Scientist: The binder covers a patch of helix and loop on a response regulator receiver protein from Sphingobacteriaceae, where hydrophobic side chains lie among acidic ones.

The target sequence is: MSKKIIVIEDNHDILDMIAYILEDEGYQVISSLNSEPLEDVENHKPNLILLDDWLPDSYGHDLCRELKASPATAHIPVLLISSVRNLQEIALECNADGFIRKPFDIEYLISTVRHHLDVKPLETSGH

The starting minibinder, 88 residues long, is: MKTYDEKILEALEKDLEIVLKYDSPEAKEYRKGFARKVYVLLKYYEWRVEELEKLGEDRFEKEKEIAKKIIEELKRNYEKFIKEVENQ

Structure prediction before any mutation:
């Protein structure tokens, strides 16, 4: 089952790295250096959005807030990616589904993405 | 039990065996994908070290040393493929 992920990151090397890692895991990746793909989210129909918080044309948390405010897109998991110290607070304020702090472990990126793609119902792995 | 870094390095070794064994048009395309994979992993670990150094905290020293060893291993064992990507 091929899940589709939009990845928005303004650093070309980091974007290429994330896209390759996720493609290697079997995901379909729509990658962009800016927020353009979010203008057409309903046509892309992504299963998850990875969103850098600092973008040349906007703040990721503002875009996340907009996505969560729209009934058409509110269901799509959004993960913020950033190196800022208060990332958890920012993610809570914009109703992001989670966050990934830079630098990230490859395993942490993969497991976090997988976790949010498997939302509801969760597997019976139990804690 | 193998860490994720160990699984990555093992996968590269298996892929390298395939790259070195076959010399066909299909193998040429596989080789290009392999070289890109090696380059991406090198840049990832270099980036991880750079970011951990900026944080400058003792709790990251073990993680930073592991990444540095992986960078050295990638450069030592896959130099030809790294240079192929850099020269494109």
């Amino acid at each position: 089952m091929s899940k589709k992920i939009i990845v928005i990151e303004d650093n070309h090397d980091i974007l290429d790295m994330i896209a390759y890692i996720l493609e290697d895991e079997g995901y379909q990746v729509i990658s962009s250096l800016n927020s353009e793909p979010l203008e057409d989210v309903e046509n892309h129909k992504p299963n998850l959005i990875l969103l850098d918080d600092w973008l040349p044309d906007s703040y990721g948390h503002d875009l996340c807030r907009e996505l969560k405010a729209s009934p058409a897109t509110a269901h799509i998991p959004v993960l913020l990616i950033s190196s800022v110290r208060n990332l958890q607070e920012i993610a809570l304020e914009c109703n992001a589904d989670g966050f990934i702090r830079k630098p990230f472990d490859i395993e942490y990126l993969i497991s976090t993405v997988r976790h949010h793609l498997d939302v509801k119902p969760l597997e019976t792995s139990g804690h | 039990m193998k860490t994720y870094d160990e699984k990555i390095l093992e996968a590269l070794e298996k892929d390298l065996e395939i790259v070195l064994k076959y010399d066909s048009p299909e193998a040429k395309e596989y080789r290009k994908g392999f070289a890109r994979k090696v380059y991406v992993l090198l840049k990832y670990y270099e980036w991880r070290v750079e970011e951990l150094e900026k944080l400058g905290e003792d709790r990251f020293e073990k993680e930073k040393e592991i990444a540095k060893k992986i960078i050295e291993e990638l450069k030592r064992n896959y130099e030809k493929f790294i240079k192929e990507v850099e020269n494109q």

How do they meet?

Colleague: Every structure and outcome here is predicted, and none is measured. Binder helix 2 lays Val40, Tyr44 and Trp47 across a surface that includes target Met17, Tyr20, Pro103, Phe104 and Ile106. Binder Arg36 and Arg48 pair with target Asp16 and Asp105, while Tyr4 reaches in from helix 1.

Scientist: What does Y4I+V40I do?

Colleague: The modelled interface deteriorates. Binder Tyr4 originally rests against target Ile106, Glu107 and Ile110, and binder Val40 against target Met17 and Tyr20. Isoleucine may lack the ring's reach at one site or crowd the other, but the design has no reliable placement to show which. The start remains the incumbent, our best design so far.

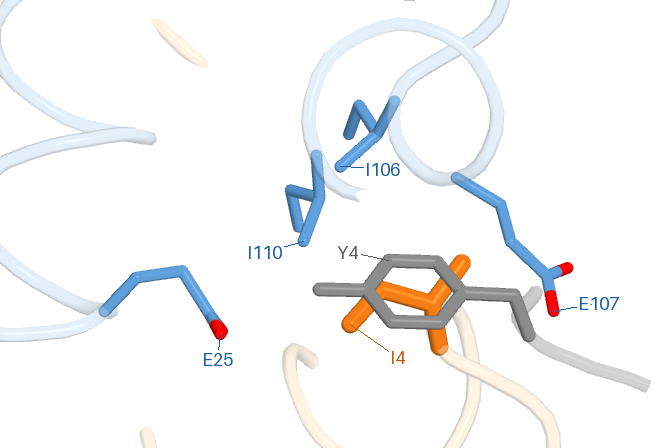
Y4I, with the old side chain gray, the new one orange, and target Glu25, Ile106, Glu107 and Ile110 blue. Here and below, any dashes link polar atoms that lie close in one sampled model; some don't hold up in repeat predictions, and the text doesn't count them.

Scientist: And K14R+L52Y+V85A?

Colleague: This is expected to be a stronger binder, and it becomes the incumbent. Binder Tyr52, on helix 2, lies against target Pro103 as leucine did, while positions 14 and 85 make no lasting target contact before or after. Aromatic rings often sit well on proline, which could explain the gain, though the replacements are not separated.

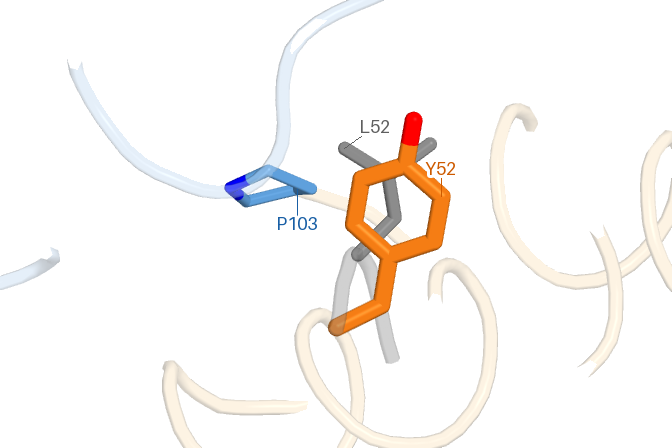
L52Y beside target Pro103.

Scientist: With those carried forward, what about Y4I+R36D?

Colleague: The modelled interface deteriorates sharply. In the incumbent, binder Tyr4 meets target Ile106 and Glu107, and binder Arg36 leans on target Tyr20. The new contacts are uncertain, but aspartate brings negative charge toward an acidic surface, which may compound the loss of the tyrosine ring.

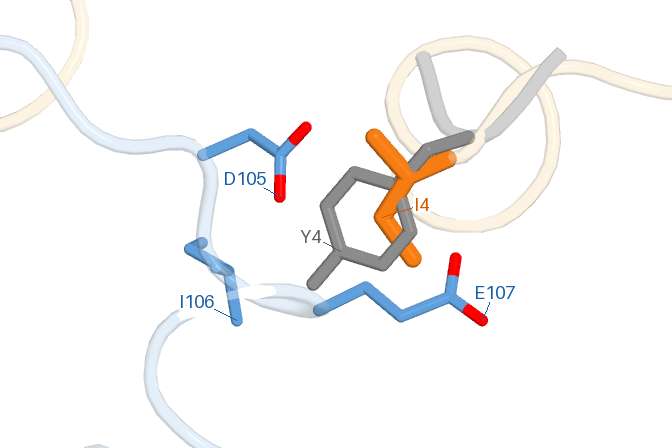
Y4I near target Asp105, Ile106 and Glu107.

Scientist: How does Y4I+W47Y+E50K fare?

Colleague: A much weaker binder is expected. Binder Trp47 spans target Ile14, Met17, Lys102, Pro103 and Phe104, whereas binder Glu50 has no consistent partner. No convincing bound arrangement emerges. Tyrosine may cover too little of the tryptophan's patch, although Tyr4 is lost as well.

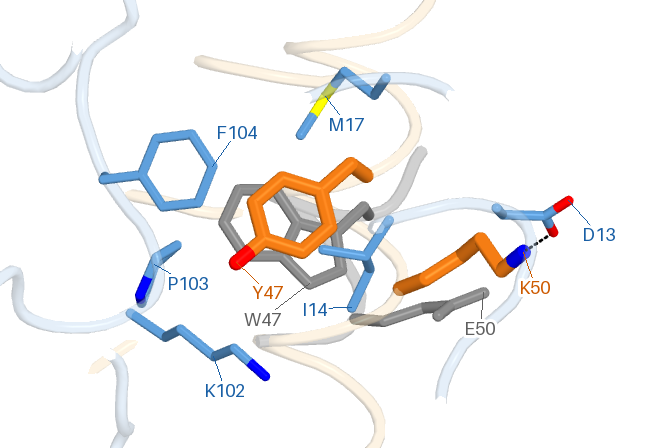
W47Y+E50K with target Ile14, Met17, Lys102, Pro103 and Phe104.

Scientist: What happens with I8P+Y44F?

Colleague: The modelled interface deteriorates, leaving the binder's position unclear. Binder Tyr44 touches target Met17, Asp105 and Ile106, and hydrogen-bonds to the target backbone at Phe104 and Ile106. Phenylalanine lacks the hydroxyl for those bonds. Binder Ile8 only grazes target Ile106, but proline there could also disrupt helix 1.

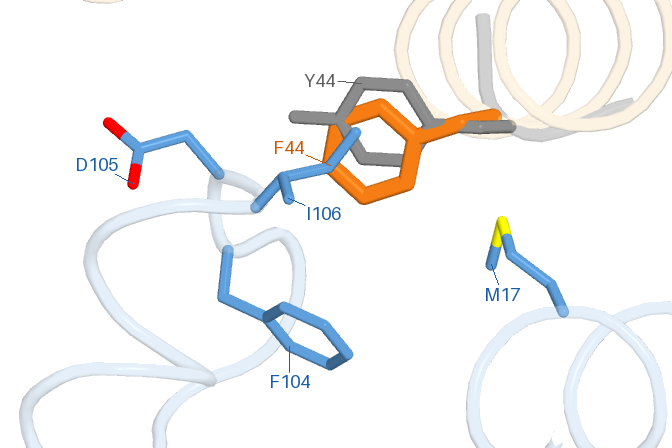
Y44F among target Met17, Phe104, Asp105 and Ile106.

Scientist: And Y4T+W47V?

Colleague: It is expected to be a far weaker binder, and it cannot be placed reliably. Small branched side chains replace the rings lying on target Ile106 and Glu107 and on the patch around target Phe104. They probably bury less surface, and both are less comfortable in a helix.

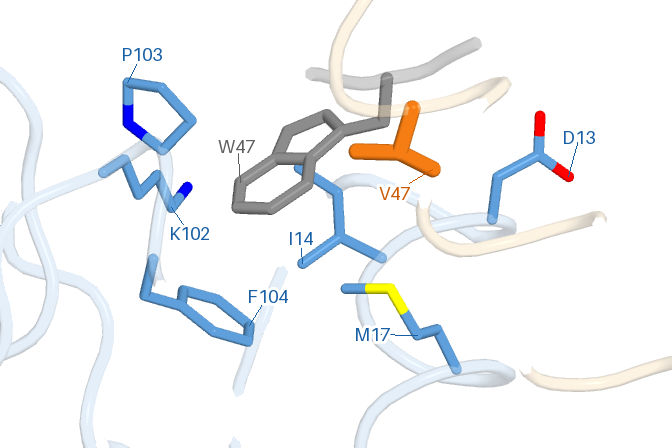
W47V facing target Ile14, Met17, Pro103 and Phe104.

Scientist: What comes of Y4W+L41N+Y44N?

Colleague: The modelled interface deteriorates greatly. Binder Tyr4, Leu41 and Tyr44 all meet target Ile106 in the incumbent, Leu41 only lightly. Their successors have no trustworthy contacts. Polar asparagines seem ill suited to this hydrophobic spot, and Asn44 is probably too short to reach the target backbone. Tryptophan may also fit differently at position 4.

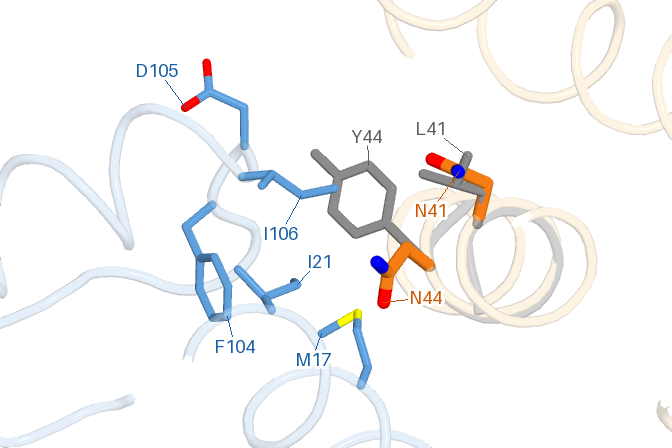
Y44N+L41N laid onto the incumbent's pose, near target Met17, Ile21, Phe104 and Ile106.

Scientist: How about K37A+Y44N+E51N?

Colleague: The prediction is a much weaker binder with no settled position. Besides giving up Tyr44's ring and hydroxyl, it shortens binder Lys37, which rests on target Tyr20, and binder Glu51, which rests on target Pro103. Long charged side chains also pack through their carbon stems, so support may be lost all along helix 2.

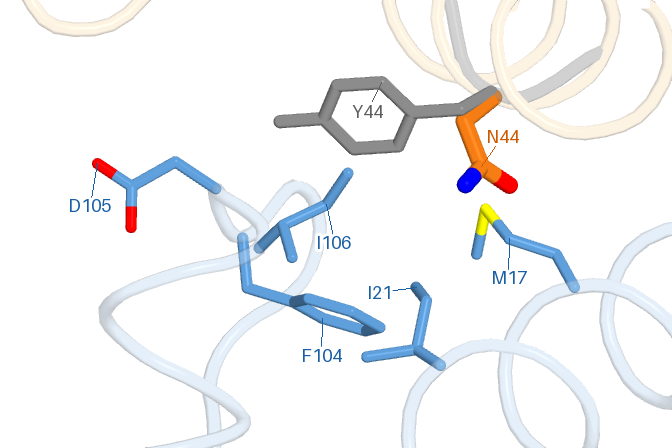
Y44N laid onto the incumbent's pose, with target Met17, Phe104, Asp105 and Ile106.

Scientist: What does K43R+Y52I+L55F give?

Colleague: It is expected to be a weaker binder. Binder Lys43 brushes target Asp13, while binder Tyr52 and, faintly, Leu55 meet target Pro103. Losing the ring against that proline may matter, but the new geometry is unresolved, and the bulkier Arg43 or Phe55 could contribute.

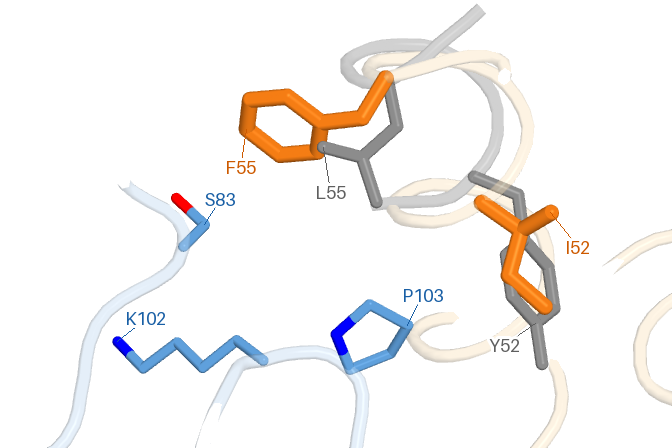
Y52I+L55F near target Ser83, Lys102 and Pro103.

Scientist: And L41I+R48N+E51D?

Colleague: The modelled interface deteriorates severely. In the incumbent, binder Leu41 only skims target Ile106, and binder Arg48 skims target Pro103, which binder Glu51 meets more fully. These modest contacts do not explain so large a loss, and the new ones are unknown. Removing a positive charge near an acidic target may play a part.

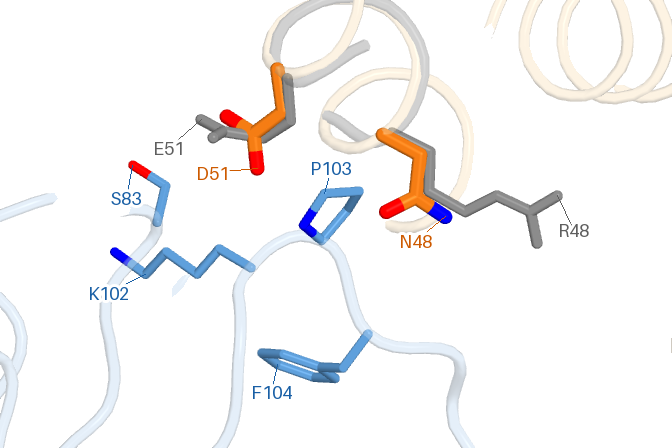
E51D+R48N laid onto the incumbent's pose, beside target Lys102, Pro103 and Phe104.

Scientist: What about Y4L+K43H?

Colleague: A far weaker binder is expected, with no dependable fit to the target. Leucine is hydrophobic but may not reproduce the tyrosine's broad contact with target Ile106 and Glu107. Histidine also removes most of the positive charge near target Asp13, so Lys43 could matter despite its slight contact.

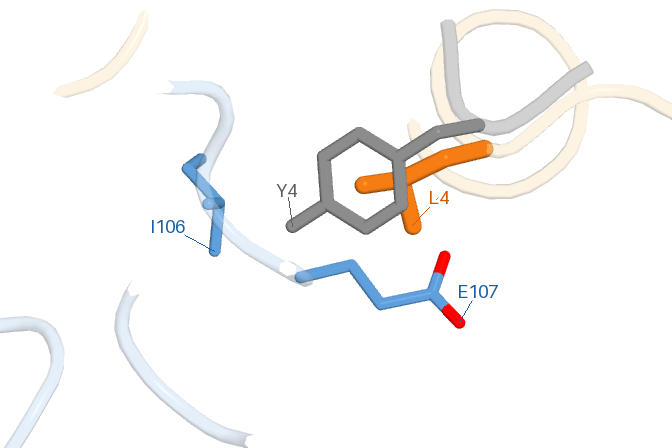
Y4L next to target Ile106 and Glu107.

Scientist: How does Y4H+K43N+W47M compare?

Colleague: Here the modelled interface deteriorates heavily, and the new contacts cannot be assigned. The binder offers a smaller, more polar ring to target Ile106 and loses its charge near target Asp13. Flexible methionine may also be a poor substitute for tryptophan's flat face against the target loop from Lys102 to Phe104.

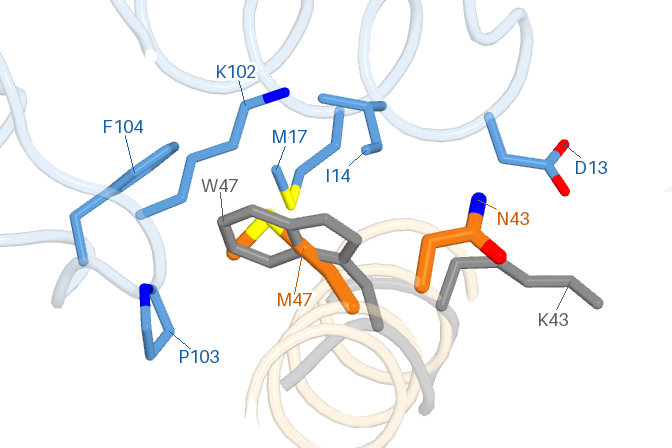
W47M+K43N with target Asp13, Ile14, Met17, Pro103 and Phe104.

Scientist: And D5E+Y52L?

Colleague: This is expected to be a weaker binder, and its placement is doubtful. Binder Asp5 has no regular target contact, while position 52, facing target Pro103, returns to leucine. Since Arg14 and Ala85 remain, the result supports a role for Tyr52 in the earlier gain, though D5E prevents a clean comparison.

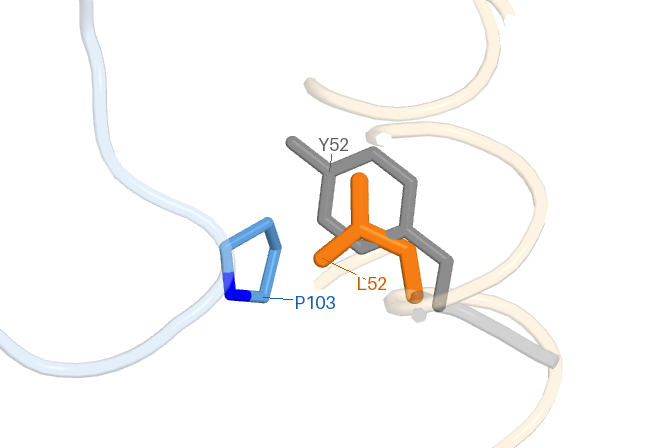
Y52L beside target Pro103.

Scientist: What follows from V40Y+Y44W?

Colleague: The modelled interface deteriorates. Binder Val40 and Tyr44 both lie against target Met17, so enlarging them together may crowd that surface. Tryptophan also lacks the hydroxyl that reaches the target backbone at Phe104 and Ile106. Without a credible bound structure, both reasons remain inferences.

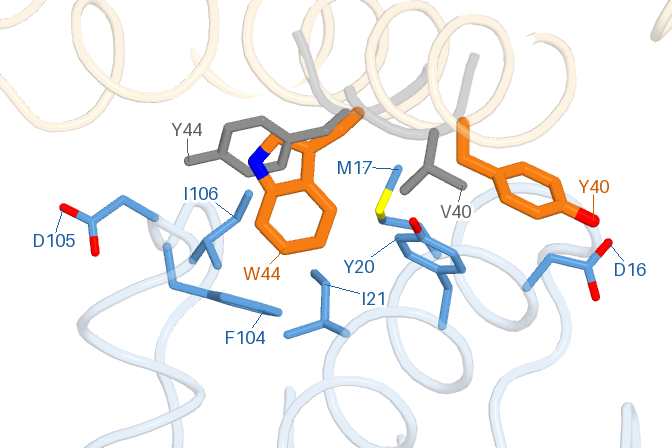
Y44W+V40Y among target Met17, Tyr20, Phe104 and Ile106.

Scientist: How about L41V+E63S?

Colleague: The modelled interface improves greatly, making this the incumbent. Where binder Leu41 grazed target Ile106, Val41 sits against target Met17. On helix 3, binder Ser63 hydrogen-bonds to target Asp105. Glu63 had no stable partner in the previous incumbent and lay near that same aspartate in the starting design, so serine may replace repulsion with a useful bond.

Elsewhere, binder Tyr4 regains target Ile110, binder Arg36 forms a salt bridge with target Asp13, and binder Val40 meets target Asp16. Meanwhile Arg36 leaves target Tyr20, and Trp47 leaves target Met17. The binder seems to settle differently, and neither replacement can take sole credit.

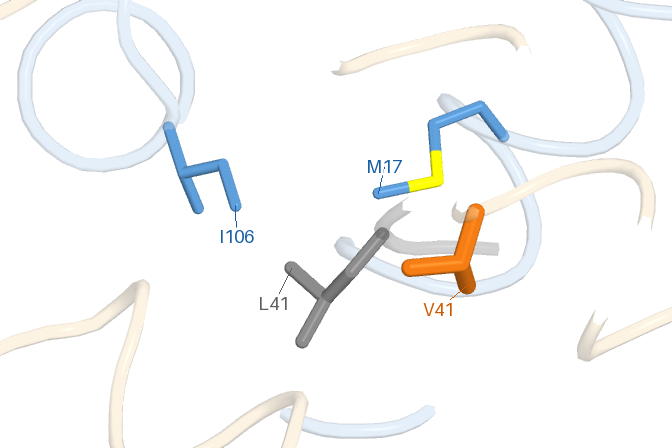
L41V near target Met17 and Ile106.

Scientist: On that background, what does Y4I+V40I+Y44F do?

Colleague: It is expected to be a much weaker binder. In this incumbent, binder Tyr4 contacts target Glu25, Ile106, Glu107 and Ile110 and hydrogen-bonds to target Arg114, while binder Tyr44 keeps its backbone bonds. Both hydroxyls disappear, and Ile40 adds bulk by target Asp16, Met17 and Tyr20. Any of these could explain why no clear binding position remains.

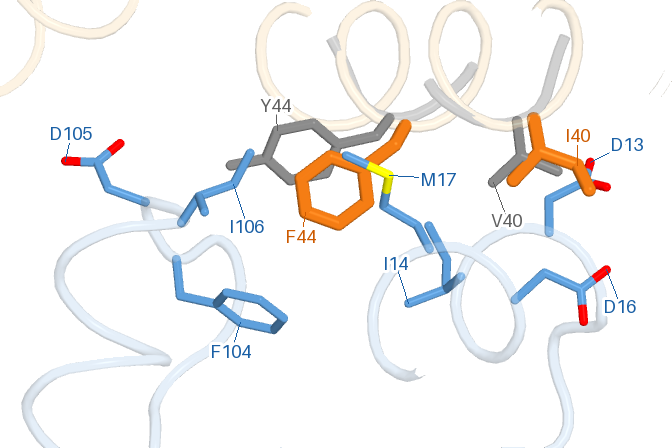
Y44F+V40I with target Asp16, Met17, Phe104 and Ile106.

Scientist: Which design is best overall?

Colleague: The one carrying K14R+L41V+L52Y+E63S+V85A. Its interface is predicted with confidence, and it is expected to be a far stronger binder than the start.

Its sequence is: MKTYDEKILEALERDLEIVLKYDSPEAKEYRKGFARKVYVVLKYYEWRVEEYEKLGEDRFEKSKEIAKKIIEELKRNYEKFIKEAENQ

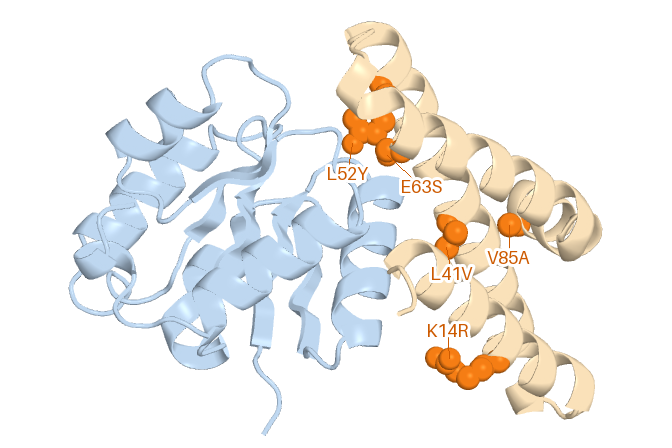
The final complex, with the target pale blue, the binder pale orange and side chains that differ from the start as orange spheres.

Scientist: What does this target want from a binder?

Colleague: The predictions favor aromatic side chains over its hydrophobic patch: binder Tyr4 by target Ile106 and Ile110, Tyr44 bonding to the target backbone, Trp47 across target Ile14 and the Phe104 loop, and Tyr52 on target Pro103. Compact valines at binder positions 40 and 41 suit target Met17. At the acidic rim, they favor positive or neutral polar partners, with binder Arg36 facing target Asp13 and Asp16, and binder Arg48, Tyr52 and Ser63 around target Asp105.

They disfavor every design that replaces binder Tyr4, Tyr44 or Trp47, even with another aromatic, although those replacements always come with others. With the same caution, they argue against extra bulk at position 40, proline within a helix, short polar side chains over the hydrophobic patch, and acidic side chains facing the target's aspartates.